# Editing a nanobody against a thioredoxin-like protein

The target is a thioredoxin-like fold domain-containing protein from the Parcubacteria group.

Target sequence: MITIQFVTVPGCHECAKAKKIFEELKPQYPEMQITEIDVTSPEGMTLVQKYGIFSSPGIIVNGELFSTGALKKDEFIKKLDELRK

Starting nanobody, numbered sequentially along the chain: QVQLQESGGGLVQPGGSLRLSCAASGFTDSDVIISWVRQAPGEGREWVSYISPSRGITYYADSVKGRFTIARDNVKNTLYLLMDSLKSDDTAVYYCARMSWSPAFPGSYRLTLVWGQGTQVTVSS

This is the structural model for those sequences.
């Protein structure tokens, strides 16, 4: 199982792009479980503090900060493939 | 730079009241959440209450609803937490925290989280 916590800011274009990438990849990676977390929620603020998320979106994969800011699709796919083993 | 200083903590009996204050400097009028967060011994941080005037958000944790009130004085740049009907479970260090987000790159936001030093609230008979 690959757990993704996806920390977003309302109106964030790069957050919307990342969401489209997740939706595109879901059929190919059914083990992905994505939780979208708004930065204005208690959960969102907790994650910002815990992982030092300084740019939107924040992407946390299996409890480890993967990226902040624009999600690079090819790097994300590489990470998913590594975790399938 | 933004600096946060809490005050108003102390020792009170159950059923008592306290008013916490958070003085701040360097505030901006951008998108912001200003919060009261507490941490009891051996526990993680709990967001107790927060306000974002620019987003029209006011939040209270279920554990404090009806007992605590958050208020902001924009002239004095001070955030208050009015605590009534205090219980022993409210014993914690209370922090003021400010999170803001602002455009930094096309389509993305810079997130900034600043914490105060904390003020101790102890509720015991």
């Amino acid at each position: 199982m690959i757990t993704i916590q996806f920390v977003t800011v309302p109106g964030c274009h790069e957050c919307a792009k990342a969401k489209k990438i997740f939706e595109e990849l879901k059929p190919q990676y059914p083990e992905m479980q994505i939780t979208e977390i708004d930065v204005t929620s208690p959960e969102g603020m907790t994650l910002v503090q815990k992982y030092g998320i300084f740019s939107s979106p924040g992407i946390i994969v299996n409890g480890e900060l993967f990226s902040t800011g624009a999600l690079k699709k090819d790097e994300f796919i590489k990470k998913l493939d590594e975790l399938r083993k | 730079q933004v600096q946060l200083q809490e005050s108003g903590g102390g020792l009170v009996q159950p059923g008592g009241s306290l008013r916490l204050s958070c003085a701040a400097s360097g505030f901006t009028d951008s998108d912001v959440i200003i919060s009261w967060v507490r941490q009891a011994p051996g526990e993680g941080r709990e967001w107790v209450s927060y306000i974002s005037p620019s987003r029209g958000i006011t939040y209270y944790a279920d554990s404090v609803k009806g007992r605590f009130t958050i208020a902001r004085d924009n002239v004095k740049n001070t955030l208050y937490l009015l605590m009534d009907s205090l219980k022993s479970d409210d014993t914690a260090v209370y922090y003021c925290a400010r999170m803001s987000w602002s455009p930094a790159f096309p389509g993305s936001y810079r997130l900034t989280l600043v914490w105060g030093q904390g003020t101790q609230v102890t509720v015991s008979s």

Every structure and binding outcome here is computed; none has been measured.

## Position 111 in CDR3

The binder's L111 rests against target V39, F54 and S55, and shares a backbone hydrogen bond with F54. Is L111I a good idea or a bad idea for binding?

A good idea: predicted affinity rises, and this variant becomes the running best. Isoleucine keeps the contact and the bond with F54, and now meets target V9, V48 and S56. It is the same size as leucine but branches nearer the backbone, which may suit this largely nonpolar patch.

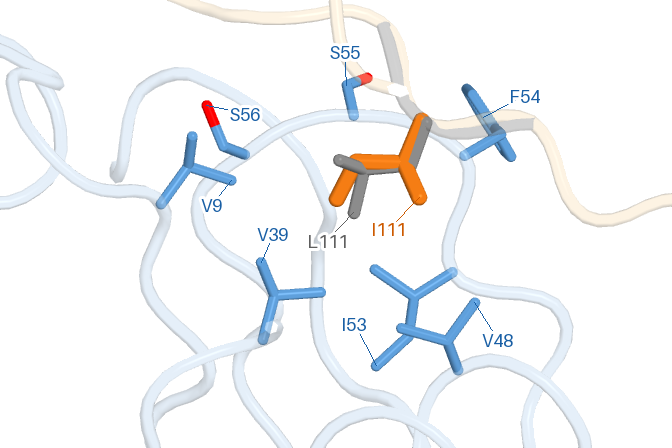
L111I among target V9, V39, V48 and I53 to S56, with the old side chain gray, the new one orange and target residues blue. Each close-up shows one of several predicted models, with close polar atoms joined by dashes; the description keeps to bonds found in a majority of the models.

The binder's I111 now sits among target V9, V48, F54 and S56. Is binding tighter or looser after I111Q?

Much looser, the prediction says. The variant cannot be placed reliably on the target, so its contacts are unknown. Glutamine's polar amide is plausibly costly to bury beside valines and a phenylalanine.

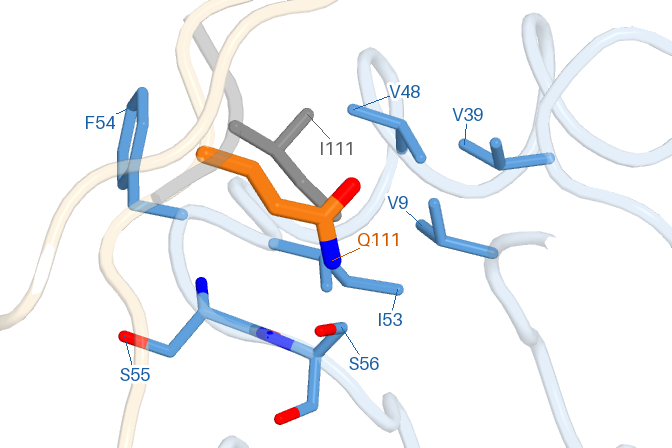
I111Q with target V9, V39, V48 and I53 to S56.

Starting again from that isoleucine and its four target neighbors, is the I111Y variant a poorer binder than the running best?

Yes, it is predicted to be far poorer. Tyrosine keeps those neighbors and the backbone bond and adds target V39, I53 and S55, but binder L113 loses target V48. The ring may be too bulky here, gaining contacts at the expense of fit.

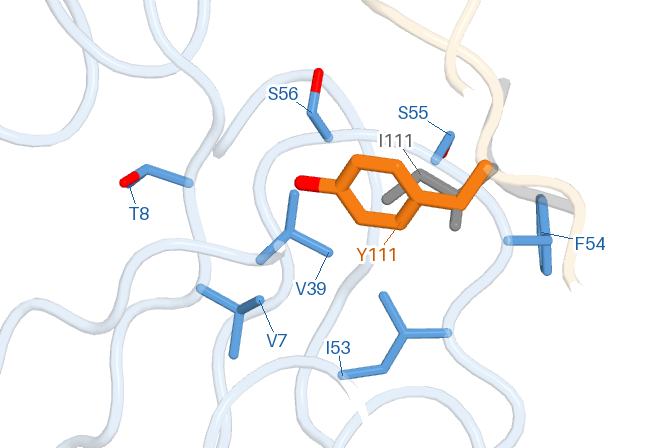
I111Y with target V7, T8, V39 and I53 to S56.

## Around target M45 and the nearby loops

The binder's Y50 lies against target P42 and M45 and hydrogen-bonds to the backbone of T40. Is Y50W worth making?

Probably not, as binding is predicted to fall sharply. Tryptophan still covers P42 and M45, but the bond to T40 disappears, and binder L113 leaves target V48. Tyrosine seems to offer both a ring and a well-placed hydroxyl, a pairing that tryptophan cannot reproduce.

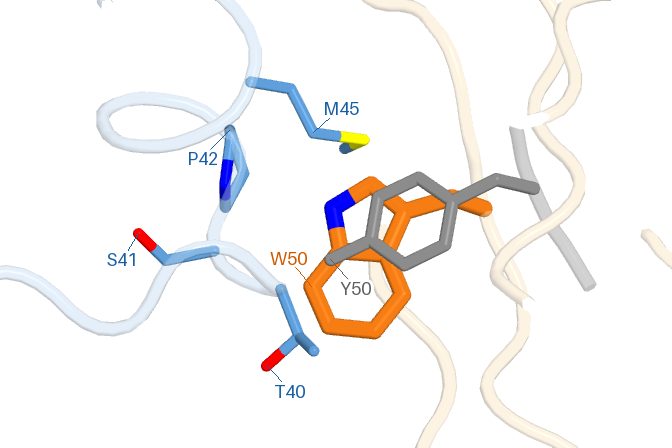
Y50W beside target T40, S41, P42 and M45.

Binder I33 touches target T40 and M45, while binder Y59 touches target P42. Would the I33L+Y59W variant bind better or worse than the running best?

Worse, according to the prediction. Both new side chains keep the partners of the old ones, so the contacts do not explain the decline, and neither edit can be blamed alone.

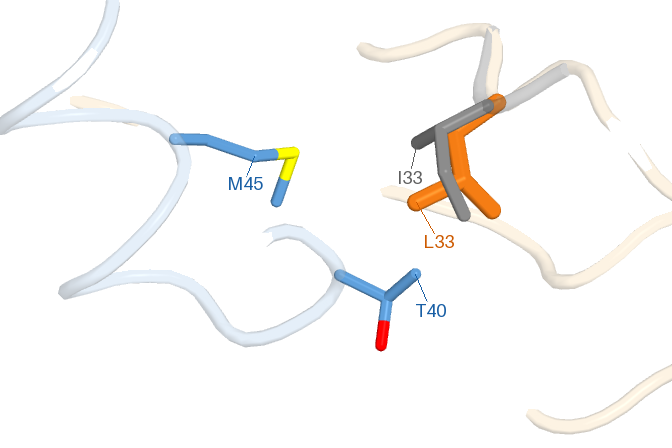
I33L beside target T40 and M45.

Binder M99 contacts target V39 and M45. Binder Y109 lies on target V9 and C12, with its backbone hydrogen-bonded to S56. What happens to binding with M99V+Y109I?

It is predicted to deteriorate badly. The shorter V99 retains only M45, while I109 keeps V9, C12 and a backbone bond to S56. Binder R55 and W101 pick up contacts, but binder G107 loses its bonds to target H13 and E14, and binder S108 its bond to S56. This suggests that CDR3 settles differently, through either edit or both.

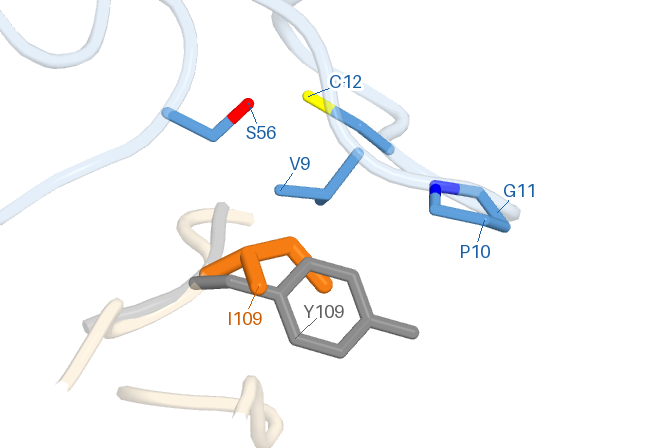
Y109I with target V9, P10, G11, C12 and S56.

In the running best, R55 in the binder's CDR2 leans on target P10. Good idea or bad idea to make R55T?

A bad idea: predicted binding drops steeply. Threonine makes no lasting contact with the target. Binder W47 also loses target T46, and binder Y59 loses target P42, so arginine's long reach may help hold this whole side of the nanobody in position.

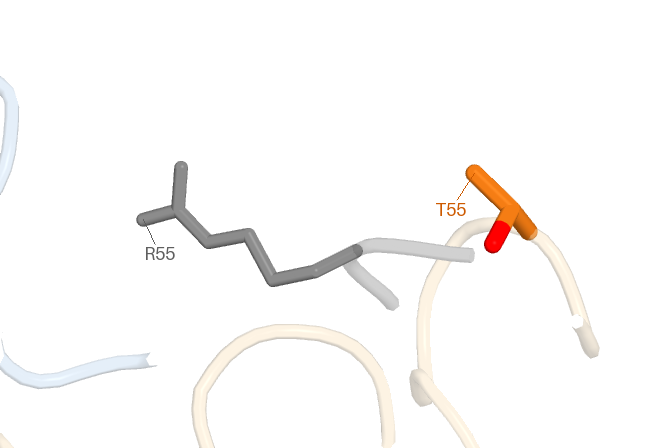
R55T, with the earlier binder overlaid on the new pose and no target residue near enough to draw.

S35, in the binder's CDR1, only grazes target M45. Tighter or looser binding after S35F?

Looser, as modelled. Phenylalanine does press against M45, but binder Y50 gives up its bond to target T40 and its contact with P42, and binder W47 leaves target T46. The added bulk probably displaces neighbors that were already well seated.

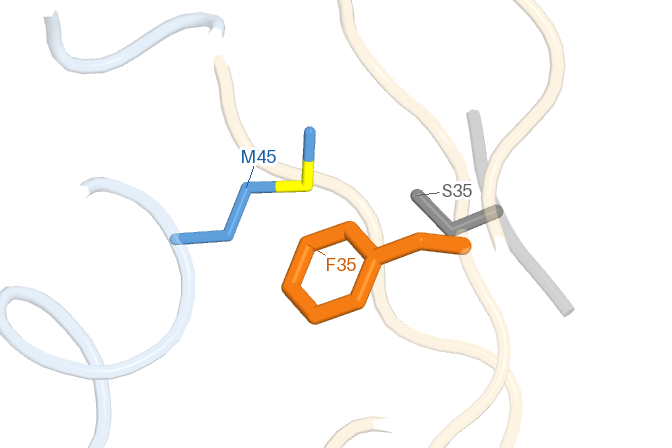
S35F next to target M45.

## Along CDR3 and beside CDR1

The binder's F105 makes only glancing contact with target S55. Is the F105Y variant a poorer binder than the running best?

No, it is predicted to be equivalent, and the edit is not carried forward. Tyrosine finds no consistent target partner. With the ring at the margin of the interface, an extra hydroxyl presumably has little to gain or disturb.

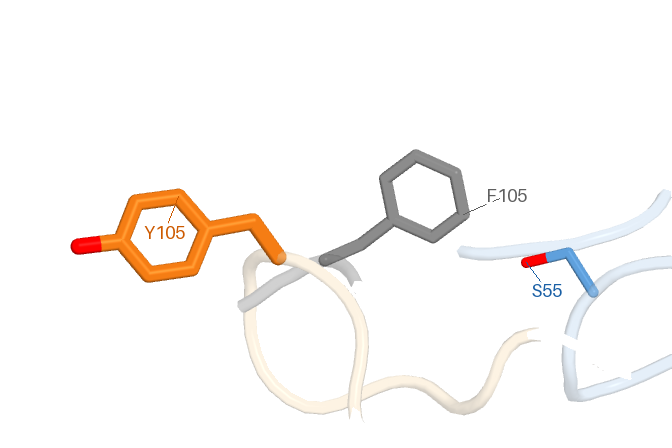
F105Y near target S55.

The binder's S108 hydrogen-bonds to the backbone of target S56. Is S108L worth it?

Probably not; binding is expected to fall. Leucine reaches target E14 and G69, and the backbone of binder Y109 gains a bond to target S55. However, leucine has no hydroxyl to offer S56, and it puts a larger, nonpolar group beside a charged glutamate. Either change could outweigh the new contacts.

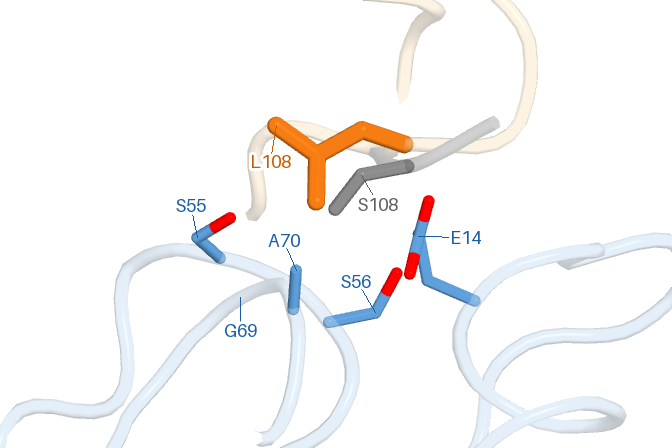
S108L among target E14, S55, S56, G69 and A70.

The binder's W101 rests on target V9 and T40. Would the W101L variant bind better or worse than the running best?

Better, by prediction, so W101L joins L111I in the running best. Leucine contacts target V9 and V39, and a compact aliphatic side chain may fit those valines more comfortably than a broad ring. The gain comes even though binder I111 loses V9 and binder S108 loses its bond to target S56, which suggests that this bond is not essential.

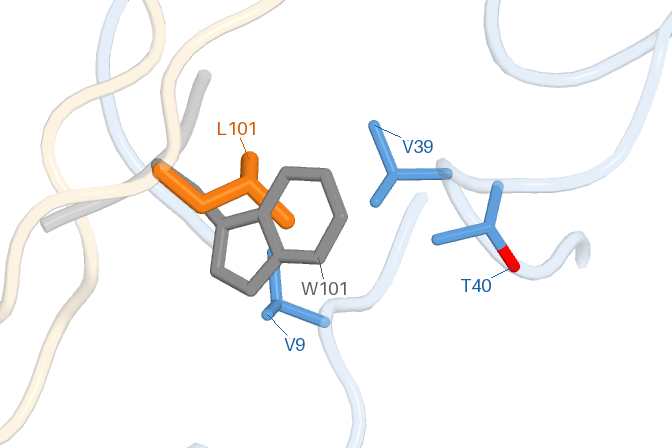
W101L with target V9, V39 and T40.

Neither V32 in the binder's CDR1 nor P103 in its CDR3 stays in contact with the target. What happens when the binder carries V32Y+P103R?

Predicted binding improves, and both edits enter the running best. Y32 still has no regular target partner, R103 just brushes target G11, and binder M99 picks up target V48. These small changes do not clearly explain the gain. An indirect effect on loop shape is possible, and the credit cannot be divided between the edits.

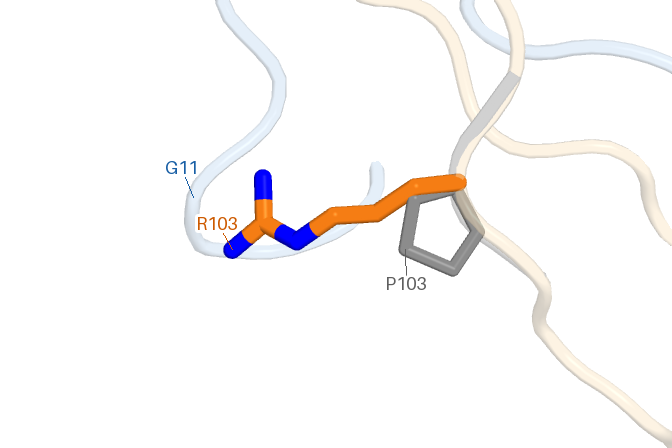
P103R near target G11.

## The CDR2 and CDR3 contacts

The ring of binder Y109 covers target V9 and C12, while its backbone bonds to S56. Is Y109F a good idea or a bad one?

Neither, really. Computed binding holds steady, and the running best keeps tyrosine. Phenylalanine preserves the same packing and backbone bonds, implying that the hydroxyl contributes little at this position.

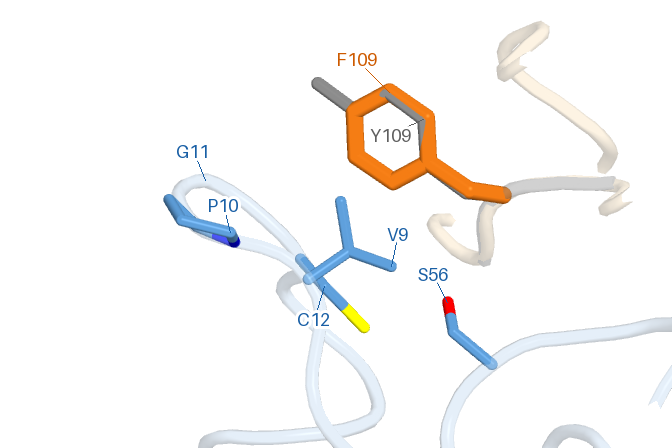
Y109F with target V9, P10, G11, C12 and S56.

Binder Y50 now lies across target T40, P42 and M45, still bonded to the T40 backbone. Is binding tighter or looser after Y50D?

Looser, in the prediction. Aspartate only skims T40 and M45, and the hydrogen bond is gone. It is probably too short to bridge the gap, and its charge is a poor match for proline and methionine.

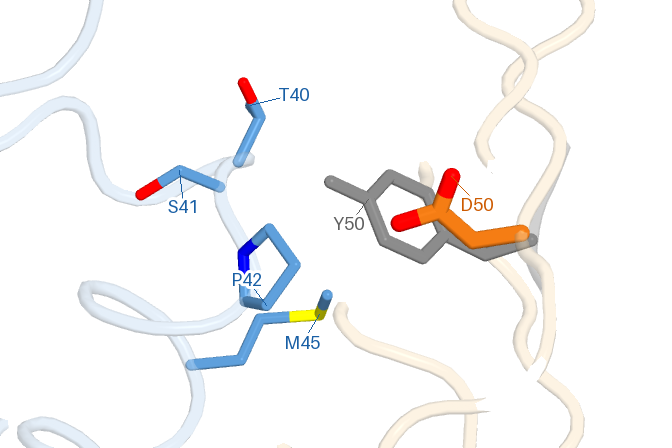
Y50D beside target T40, S41, P42 and M45.

The binder's P106 lightly touches H13 and E14 in a target helix. Is the P106D variant a poorer binder than the running best?

No, the two are predicted to bind about equally, and proline stays. Aspartate brings a negative charge close to that of E14, while binder R103 gains a hydrogen bond to the backbone of target G11. The effects may cancel, or water may soften the repulsion.

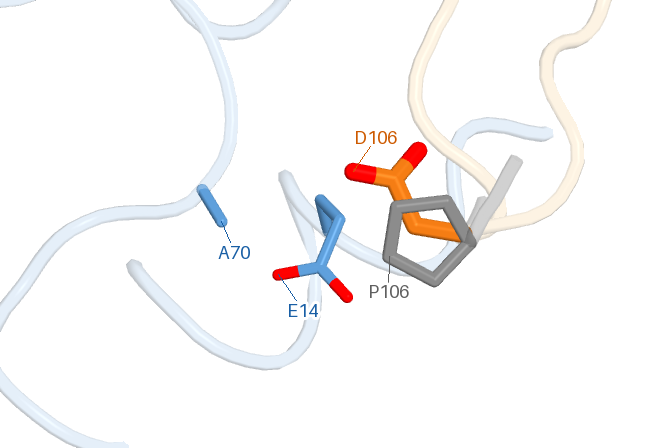
P106D near target E14 and A70.

The binder's M99 nestles against target V39, M45 and V48. Would M99R be worth it?

Probably not, since a large loss of binding is predicted. Arginine keeps M45 and V48 and bonds to the M45 backbone, but it loses V39, and binder I111 parts from V48. Elsewhere, binder W47 trades its packing on target T46 for a hydrogen bond. The new bonds likely cannot repay the cost of placing a charge among nonpolar side chains.

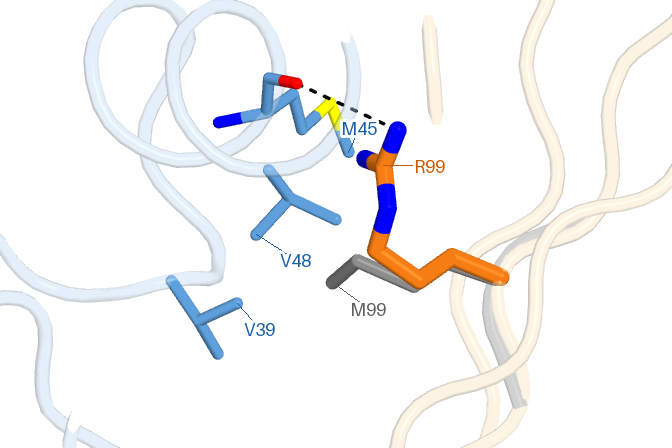
M99R among target V39, M45 and V48.

With binder Y109 still resting on target V9 and C12 and bonded to S56, would the Y109N variant bind better or worse than the running best?

It is expected to bind worse. Asparagine keeps the backbone bonds and the contact with V9, but no longer reaches C12. Given that phenylalanine is tolerated, the likely loss is the broad nonpolar face of the ring.

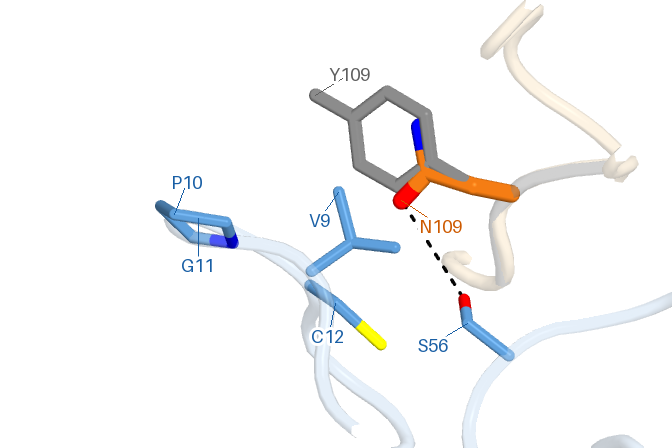
Y109N with target V9, P10, G11, C12 and S56.

Binder S52 has no settled target contact, and binder R55 now hydrogen-bonds to the backbone of target P10. What happens to binding with S52T+R55G?

It deteriorates greatly in the prediction. Neither new residue engages the target, and target T40 loses both its bond to binder Y50 and its contact with binder I57. The result echoes R55T and fits a steadying role for arginine, although S52T may contribute too.

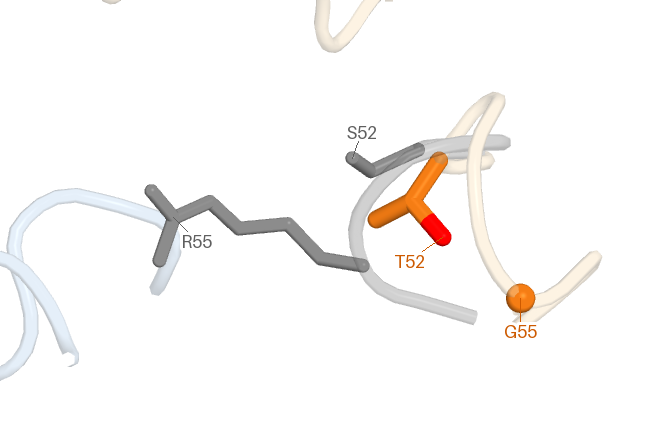
S52T+R55G, with the earlier binder overlaid on the new pose and no target residue near enough to draw.

Binder Y59 sits against target P42, and binder G107 forms backbone-to-backbone hydrogen bonds with target H13 and E14. Is Y59I+G107Y a good idea or a bad idea?

A bad idea: modelled binding drops a long way. Y107 keeps the bonds and adds packing on H13, but I59 falls out of contact. Despite some new contacts elsewhere, binder Y50 loses target M45 and binder I57 loses target T40. CDR2 appears less well seated, though either edit could be responsible.

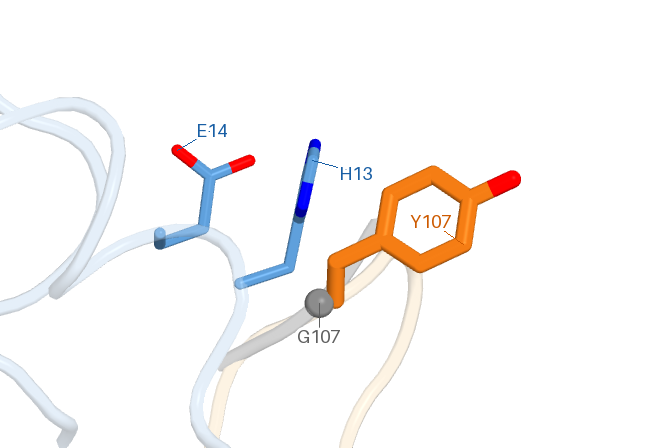
G107Y beside target H13 and E14.

## The interface as a whole

The best design of the series carries V32Y+W101L+P103R+L111I. It is predicted to bind far better than the starting nanobody, and its interface is modelled with confidence.

Final sequence: QVQLQESGGGLVQPGGSLRLSCAASGFTDSDYIISWVRQAPGEGREWVSYISPSRGITYYADSVKGRFTIARDNVKNTLYLLMDSLKSDDTAVYYCARMSLSRAFPGSYRITLVWGQGTQVTVSS

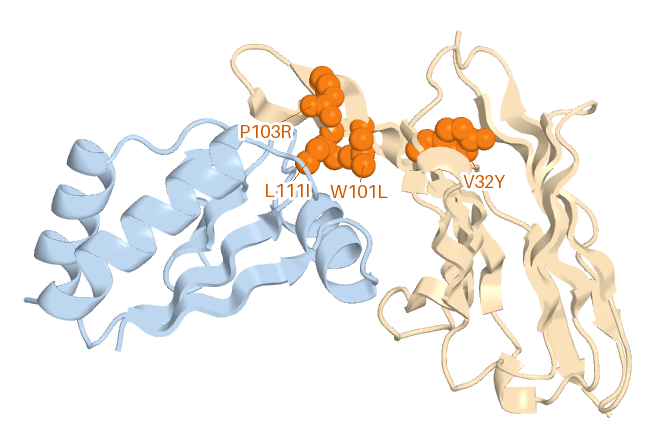
The final complex, with the target pale blue, the binder pale orange and side chains that differ from the start as orange spheres.

What does this target want from a binder?

The predictions favor medium-sized nonpolar CDR3 side chains against target V9, V39, M45, V48 and F54: methionine at binder position 99, leucine at 101 and isoleucine at 111. At 109, either tyrosine or phenylalanine supplies a ring for target V9 and C12. The binder's backbone at 107, 109 and 111 hydrogen-bonds to target H13, E14, S56 and F54, and serine is preferred to leucine at binder position 108.

In CDR2, the predictions favor tyrosine at 50, for its packing and its bond to target T40, and arginine at 55, which reaches target P10. Binder I33, W47, I57 and Y59 complete the cover from target T40 to T46, while binder L113 and W115 meet target Q49. Binder Y32 and R103 are favored as a pair, and positions 105 and 106 tolerate the edits tried.

The changes to avoid in the binder, on these predictions, are glutamine or tyrosine at 111, arginine at 99, asparagine at 109, phenylalanine at 35, tryptophan or aspartate at 50, and a short side chain at 55. A larger side chain that adds contacts is often a poor trade when its neighbors lose theirs.